# Mutations in a minibinder against a NifX-family protein

The target is a predicted Fe-Mo cluster-binding protein of the NifX family from Campylobacterota, or possibly one domain of it.

Target sequence: MRVVYPTDENMGYLSRRGAHFGKAKFYTIIILEDGKIVDVDVIENPGHSSGACANAVSNIMALNPDALVVSGIGGSPAAKFAEAGLDVYYDPESPTVEKSIEKLLKNELKNISGQGTCSAH

Starting binder sequence: QNRIRIRQKGFLKSSKEYIEYFREVRKQMVENEIKEGGDIYSPEFQKEMAEPAEYFLEILKERIAKEKANQ

Structure prediction before any mutation:
Amino acid sequence: MRVVYPTDENMGYLSRRGAHFGKAKFYTIIILEDGKIVDVDVIENPGHSSGACANAVSNIMALNPDALVVSGIGGSPAAKFAEAGLDVYYDPESPTVEKSIEKLLKNELKNISGQGTCSAH
Amino acid sequence: QNRIRIRQKGFLKSSKEYIEYFREVRKQMVENEIKEGGDIYSPEFQKEMAEPAEYFLEILKERIAKEKANQ
């Protein structure tokens, strides 16, 4: 299972999470097997410069993700990820990938696929 | 290209494991710069190395404090 995190550092899963999924400096990919982290891969976001938000969906999908975890996402990109069949999780609180992936593995993050920002209370 | 790839057996559990993890990240940053034909002594690369190290010290302090609280 390949989980993508937008991040601001090149520090593997210790990286701080980016506020904007399309403007982050890096994508940090957590490779999970049997609920355990087995690899971490950090890749520069080709769309980091301004104007790159239009390509953010295709840039992320090119990483062959099973899931994306965001601090926030607009309705238009959320709809595009849903059309592509990508699970999108919302974590507005965790400062690092380490803290966020802990919550994901405990099923503590809301899946917001198909509706953009969280639609449930 | 500028890729970090770390084999990892679950979560880091001790300050020693945090240090070893960060050392591997820094090693790969240097190796990647050399492969790209960059100057590891340039002010630009030194800044790229310094910023994560400053943040890592904060992470390490927090981890050490947790270890002391759990003794």

All structures and effects on binding described here come from computation, and none has been measured.

1. I4→T/Y55→D is predicted to bind far worse than the starting design, which remains the incumbent. The binder's I4 lies in its strand, touching target N10 and V42 and sharing a backbone hydrogen bond with V42. Y55, in the binder's second helix, rests on target M11 and R16. The mutant has no reliable docking position. Both replacements remove nonpolar surface, a plausible cause, but their effects cannot be separated.

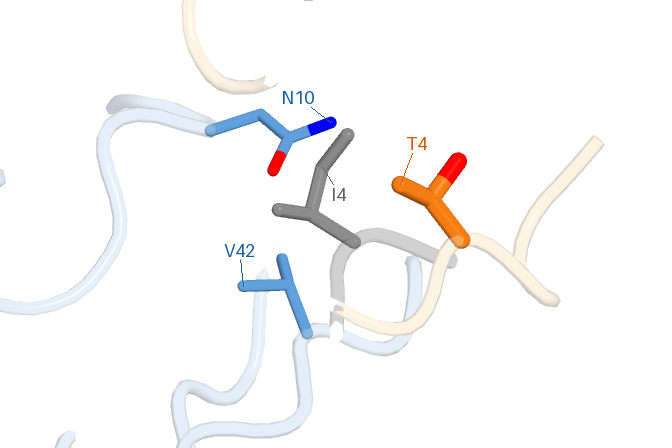
I4→T beside target N10 and V42, with the old side chain in gray, the new in orange and target residues in blue. Only one of the repeated predictions is pictured each time, with dashes for its possible hydrogen bonds; the text goes by what most predictions agree on, which may be fewer bonds.

2. L12→A/F22→W/E62→R is far inferior by the score. In the incumbent, loop residue L12 lies against target Y13 and L14, first-helix residue F22 touches target M11, and second-helix residue E62 forms a salt bridge with target K99. The mutations shrink one hydrophobic side chain, enlarge another and reverse a complementary charge. Any of these could explain why no clear complex emerges.

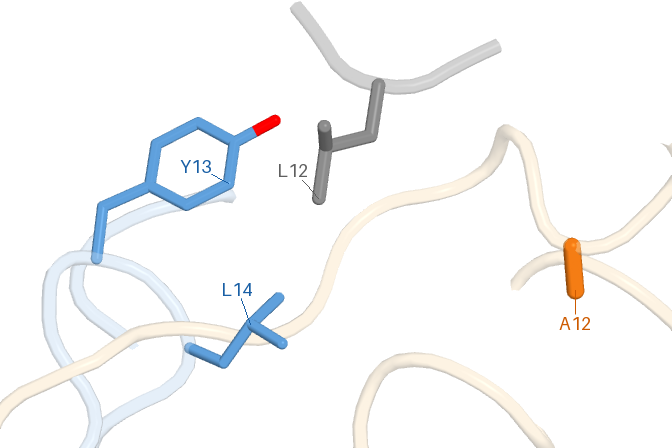
L12→A near target Y13 and L14, with the mutant laid onto the incumbent's pose.

3. R3→P is predicted to be harmful. The binder's R3 lies along target D41 and I43 and pairs its charge with D41. Proline has no charge, lacks a backbone NH and fits poorly in a strand. The mutant's placement is uncertain, so the cause could be the missing salt bridge, a distorted strand or both.

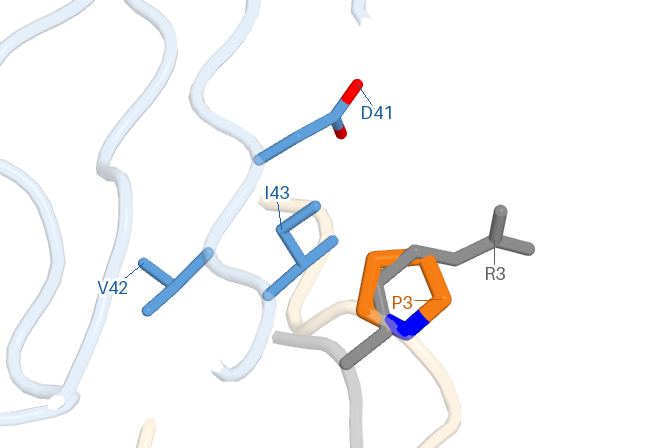
R3→P with target D41, V42 and I43.

4. K9→F/Y55→Q is expected to be a much weaker binder, and it finds no dependable position on the target. The binder's loop residue K9 only grazes target I37, whereas Y55 covers target M11 and R16. Glutamine is uncharged but offers no flat ring to pack against them. As in mutant 1, suspicion falls on the loss of tyrosine, although the new phenylalanine may contribute.

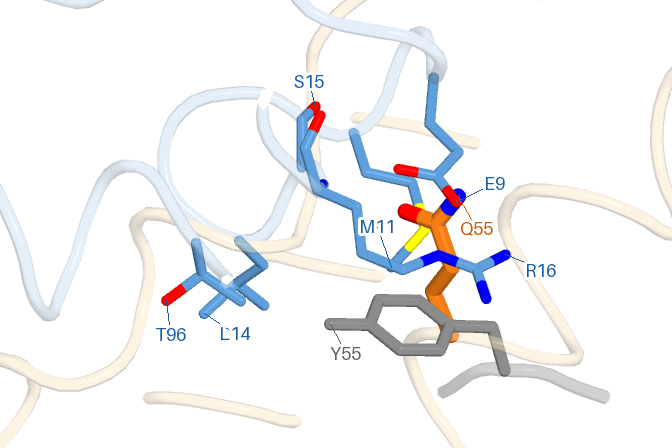
Y55→Q near target M11, L14 and R16, with the mutant laid onto the incumbent's pose.

5. F11→Y is predicted to bind worse. From the binder's loop, F11 reaches into a largely hydrophobic patch formed by target Y13, I37, I101, E102 and L105. Tyrosine adds only a hydroxyl, yet the complex is no longer well defined. The site probably suits a wholly nonpolar ring, with little room or no hydrogen-bond partner for the extra group.

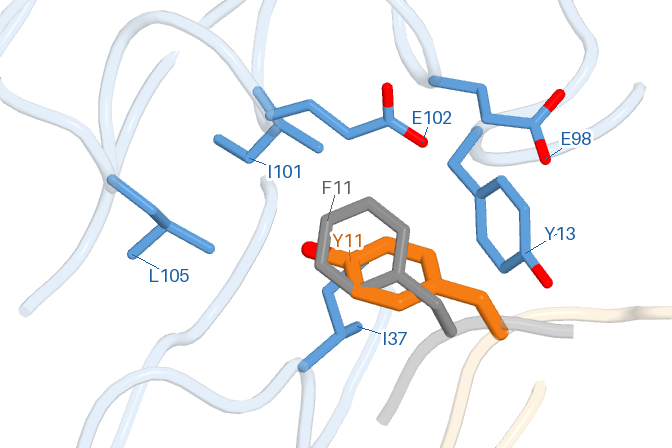
F11→Y among target Y13, I37, I101, E102 and L105.

6. K66→Y is predicted to be very harmful. The binder's K66, in the second helix, sits near the like charge of target K99, so removing its charge might seem useful. The mutant, however, cannot be placed with confidence. The known contacts do not explain this result.

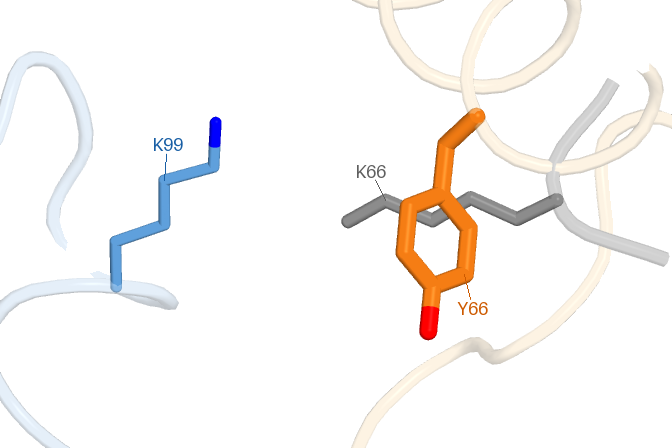
K66→Y near target K99.

7. V25→E is far inferior by the score. V25, in the binder's first helix, presses against target M11. Glutamate would bring a charge against this nonpolar side chain, giving up water with no evident partner in return. That cost may be why the mutant lacks a settled binding mode.

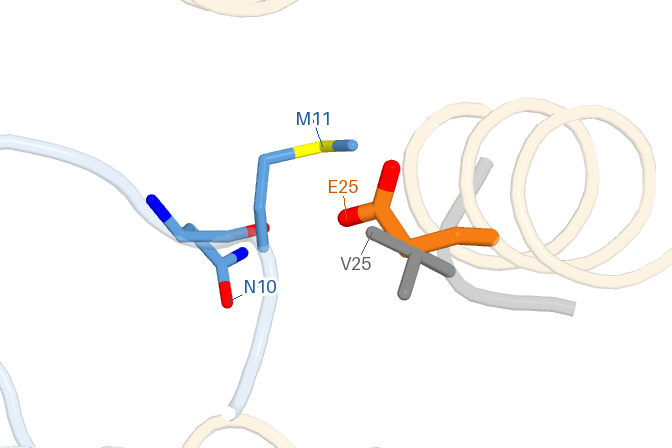
V25→E with target N10 and M11.

8. Q8→S/Y18→N is expected to bind much more weakly, with no trustworthy pose. The binder's loop residue Q8 touches target Y13 and I37, and its backbone bonds to target V38. Y18, in the first helix, lies against target L14 and E98 and hydrogen-bonds to E98. Both replacements are shorter and probably cannot span the same gaps.

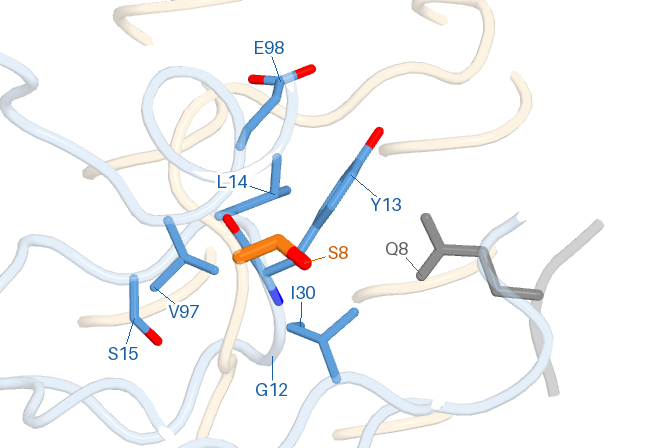
Q8→S near target G12, Y13 and L14, with the mutant laid onto the incumbent's pose.

9. M29→I is predicted to bind better and becomes the incumbent. In the binder's first helix, methionine only brushes target N10, while isoleucine makes firm contact with it. The branched, less flexible side chain may present a better-defined surface. Elsewhere, binder R5 now packs against target D41, and binder E51 gains a salt bridge with target R16.

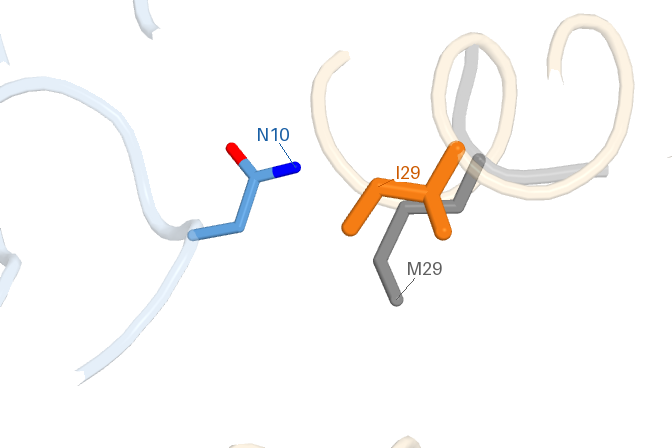
M29→I beside target N10.

10. R3→K/L12→W/F22→L is predicted to bind far worse than the new incumbent, and its docking is unresolved. Lysine keeps the charge that pairs with target D41 but shortens its reach. Tryptophan adds bulk beside target Y13 and L14, and leucine removes a ring from target M11. Preserving charge or hydrophobicity is apparently not enough, though no single mutation can be blamed.

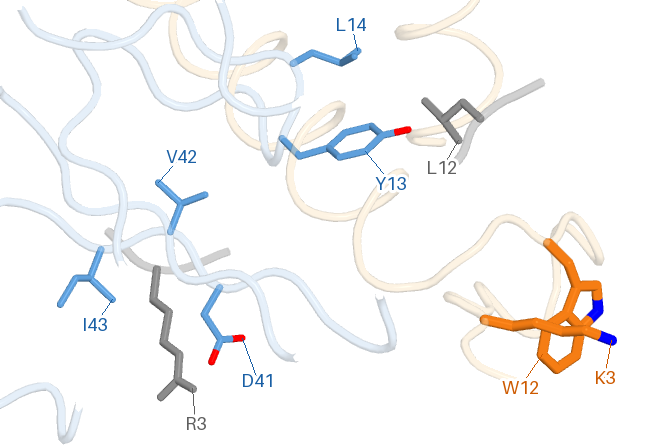
R3→K and L12→W near target Y13, L14, D41, V42 and I43, with the mutant laid onto the incumbent's pose.

11. P52→K/A53→T is superior by the score, and both mutations are carried forward. In the binder's second helix, K52 keeps proline's contact with target M11 and adds a hydrogen bond to target N10. Lysine suits both tasks, having a hydrocarbon stem and a polar tip. Position 53 makes no lasting contact before or after. Binder Y55 gains a hydrogen bond to the backbone of target L14, while three binder contacts lapse: L12 with target L14, E51 with target R16, and F56 with target M11. K52 is the more obvious contributor, but it is not tested alone.

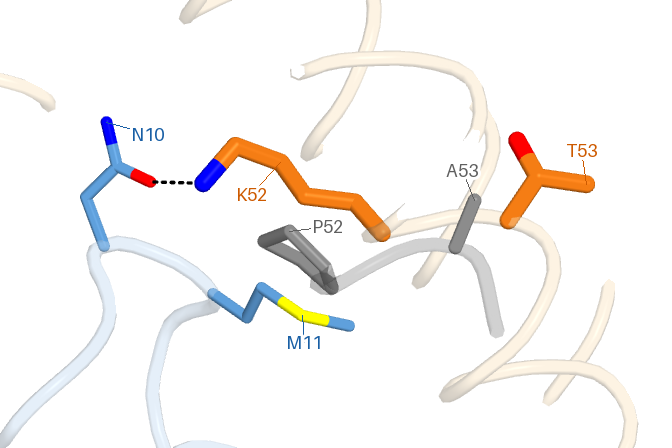
P52→K and A53→T with target N10 and M11.

12. Y55→E/I59→P is expected to be a far weaker binder. The binder's Y55 gives up its packing on target M11 and R16 and its hydrogen bond to L14, and the glutamate lands near the like charge of target E9. I59 loses its slight contact with target L14, and proline may also disrupt the second helix. All three mutants lacking Y55 fare badly, though each carries a second mutation.

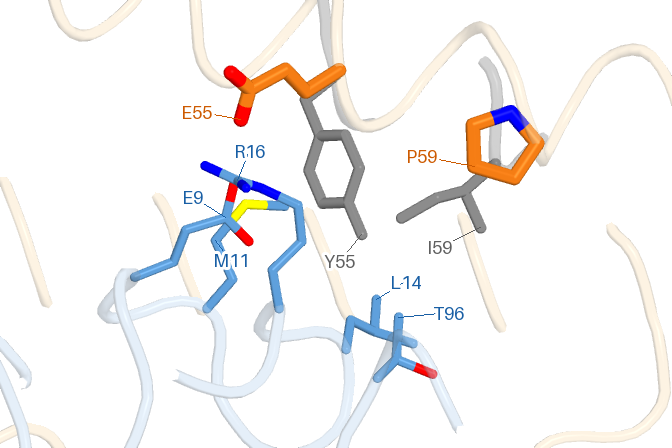
Y55→E and I59→P with target E9, M11, L14 and R16.

13. Y21→F is predicted to be harmless but brings no gain, so the incumbent stays. Y21, in the binder's first helix, covers target G12, Y13 and L14 and hydrogen-bonds to the Y13 backbone. Phenylalanine keeps only the L14 contact. Binder N2 gains a hydrogen bond to target E44, while binder Y18 stops packing against target E98. The hydroxyl seems dispensable, or its loss is offset.

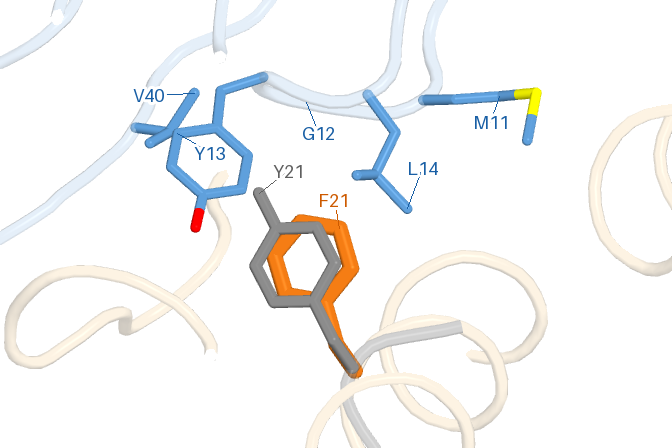
Y21→F with target G12, Y13 and L14.

14. L12→A/Y18→K is inferior by the score. The binder's A12 retains the backbone hydrogen bond to target Y13 but loses the side-chain contact, and binder F11 also parts from Y13. K18 forms a salt bridge with target E98 but does not cover target L14 as tyrosine does. The new charge pair apparently fails to repay the lost packing.

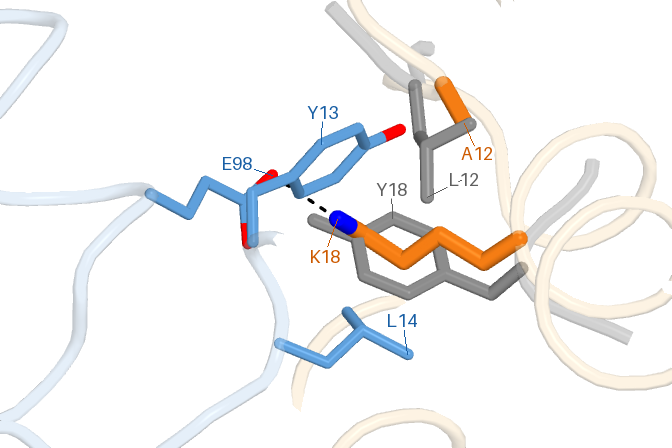
Y18→K and L12→A with target Y13, L14 and E98.

15. R5→H/R7→Y/Y18→S is predicted to bind much worse. The binder's two strand arginines touch the target only lightly in this incumbent. H5 hydrogen-bonds to target D39 and D41, Y7 merely skims D39, and S18 loses all of tyrosine's contacts with target L14 and E98. Binder R63 gains a salt bridge with E98, but binder Q8 loses its backbone bond to target V38. The added polar contacts seem a poor exchange for ring packing and backbone pairing.

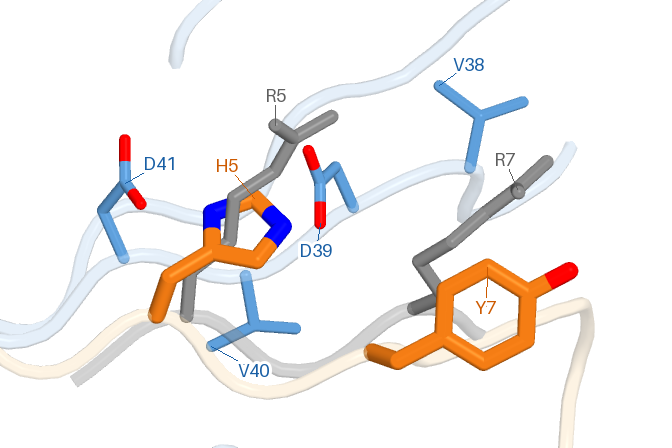
R5→H and R7→Y along target V38, D39, V40 and D41.

16. K35→E/Y41→E/R63→Q is expected to be a stronger binder and replaces the incumbent. These binder positions lie in the first helix, a loop and the second helix, respectively, and none has a steady target contact before or after. The only new contact is between binder I59 and target L14. The mutations make the binder more negative and may adjust how its helices sit, but the contacts give no clear explanation.

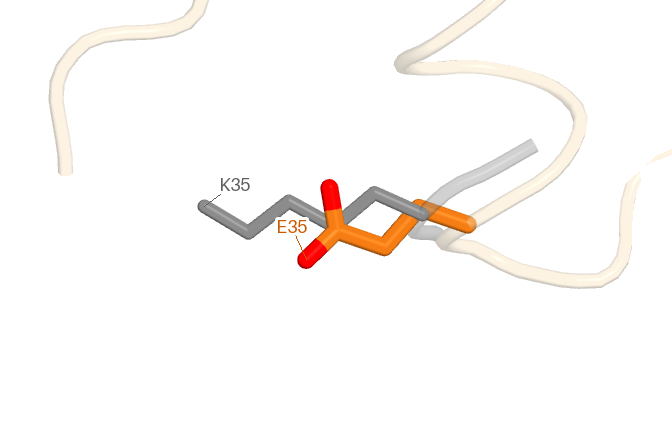
K35→E, with no target residue close enough to be drawn.

17. I4→Q/R5→F/Q8→R is predicted to be strongly harmful. The binder's Q4 loses isoleucine's packing and its backbone bond to target V42. F5 trades the salt bridge with target D41 for contacts with target N10, M11, G12 and V42, suggesting that the strand has shifted. R8 barely reaches glutamine's former partners. Binder F11 and L12 also lose contacts with target Y13, and binder Y18 loses packing on target E98, so the disturbance appears to spread beyond the strand.

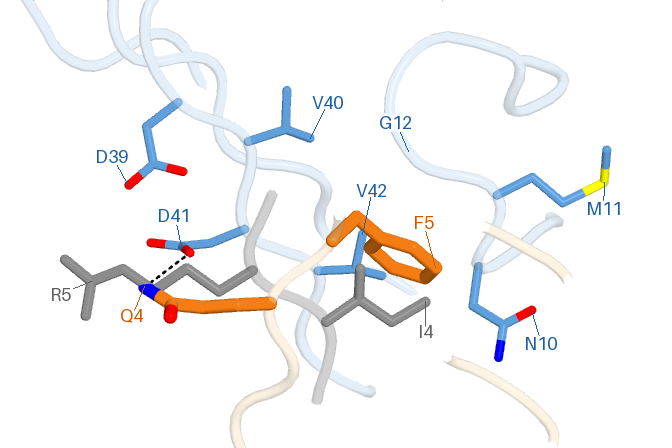
R5→F and I4→Q with target N10, M11, G12, D41 and V42.

18. N2→K/Q8→F/F11→P is predicted to bind worse. Near the binder's N-terminus, K2 improves on asparagine's glancing contacts by touching target F26 and bonding through its backbone to target E44. F8 lies against target Y13, I37 and V40 but lacks the backbone bond to V38. P11 all but vacates the hydrophobic patch, and binder L12 loses its hydrogen bond to target Y13. As in mutant 5, the loss of phenylalanine at position 11 is a likely cause.

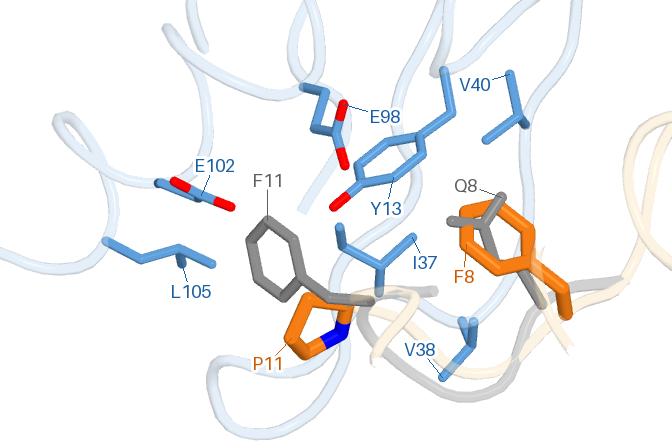
Q8→F and F11→P with target Y13, I37, V38, V40 and L105.

19. Q1→N/L12→E/F56→Y is far inferior by the score. The binder's N1 gains a backbone hydrogen bond to target E44, N2 reaches target F26, and K13 pairs with target E102. However, E12 loses hold of target Y13, and Y56 only brushes target M11 and L14, where phenylalanine rests firmly on L14. Binder Q8 leaves target I37, and F11 withdraws from target I101 and L105. Added polarity at two hydrophobic contacts probably loosens the neighboring loop.

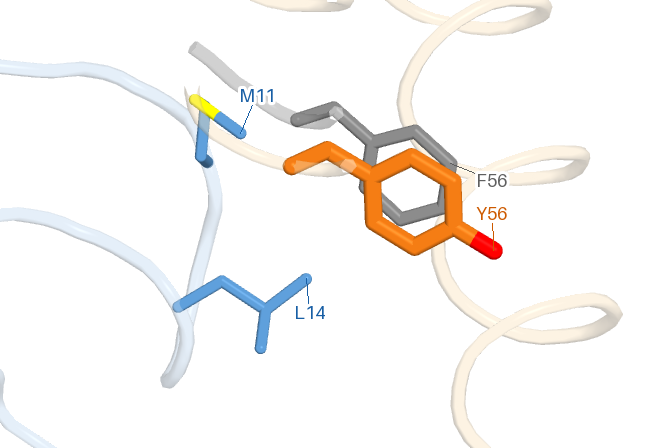
F56→Y with target M11 and L14.

The best design overall is mutant 16, which carries M29→I/K35→E/Y41→E/P52→K/A53→T/R63→Q. It is predicted to bind far better than the starting design, with a confidently modelled interface.

Final binder sequence: QNRIRIRQKGFLKSSKEYIEYFREVRKQIVENEIEEGGDIESPEFQKEMAEKTEYFLEILKEQIAKEKANQ

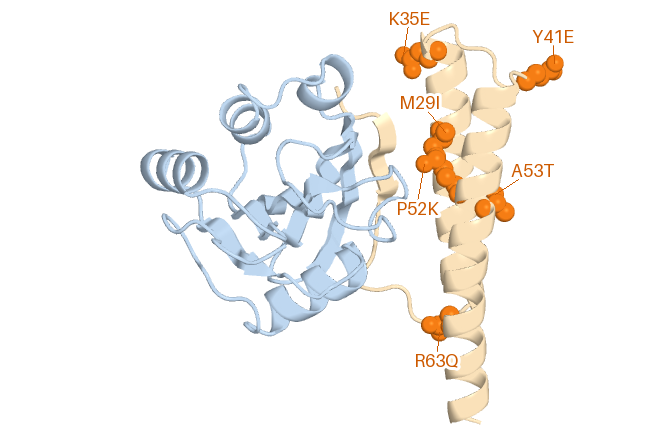
The final complex, with the target in pale blue, the binder in pale orange and side chains that differ from the start as orange spheres.

The predictions favor a binder that engages three parts of this target. Along the target strand from I37 to V42, they favor backbone pairing through binder I4, I6, Q8 and G10, with a hydrophobic side chain at position 4 and arginines at 5 and 7 facing target D41 and D39. In the patch bounded by target Y13, I37, I101, E102 and L105, they favor phenylalanine at binder position 11, with L12 alongside on Y13.

Around the target loop from N10 to R16, they favor mostly nonpolar and aromatic cover. Binder F22, V25 and Y55 meet target M11, while binder Y18, F56, I59 and either tyrosine or phenylalanine at 21 meet target L14. Y18 also hydrogen-bonds to target E98. Beside target N10, the favored residues are isoleucine at binder position 29 and lysine at 52, the latter tested only together with T53.

The predictions disfavor proline at binder position 3, a hydroxyl on the ring at 11, a negative charge at 25 and, for unclear reasons, tyrosine at 66. Every mutant that replaces L12, Y18 or Y55 also fares worse, although always with other mutations present. Across these comparisons, new hydrogen bonds and salt bridges tend not to compensate for lost hydrophobic packing or broken strand pairing.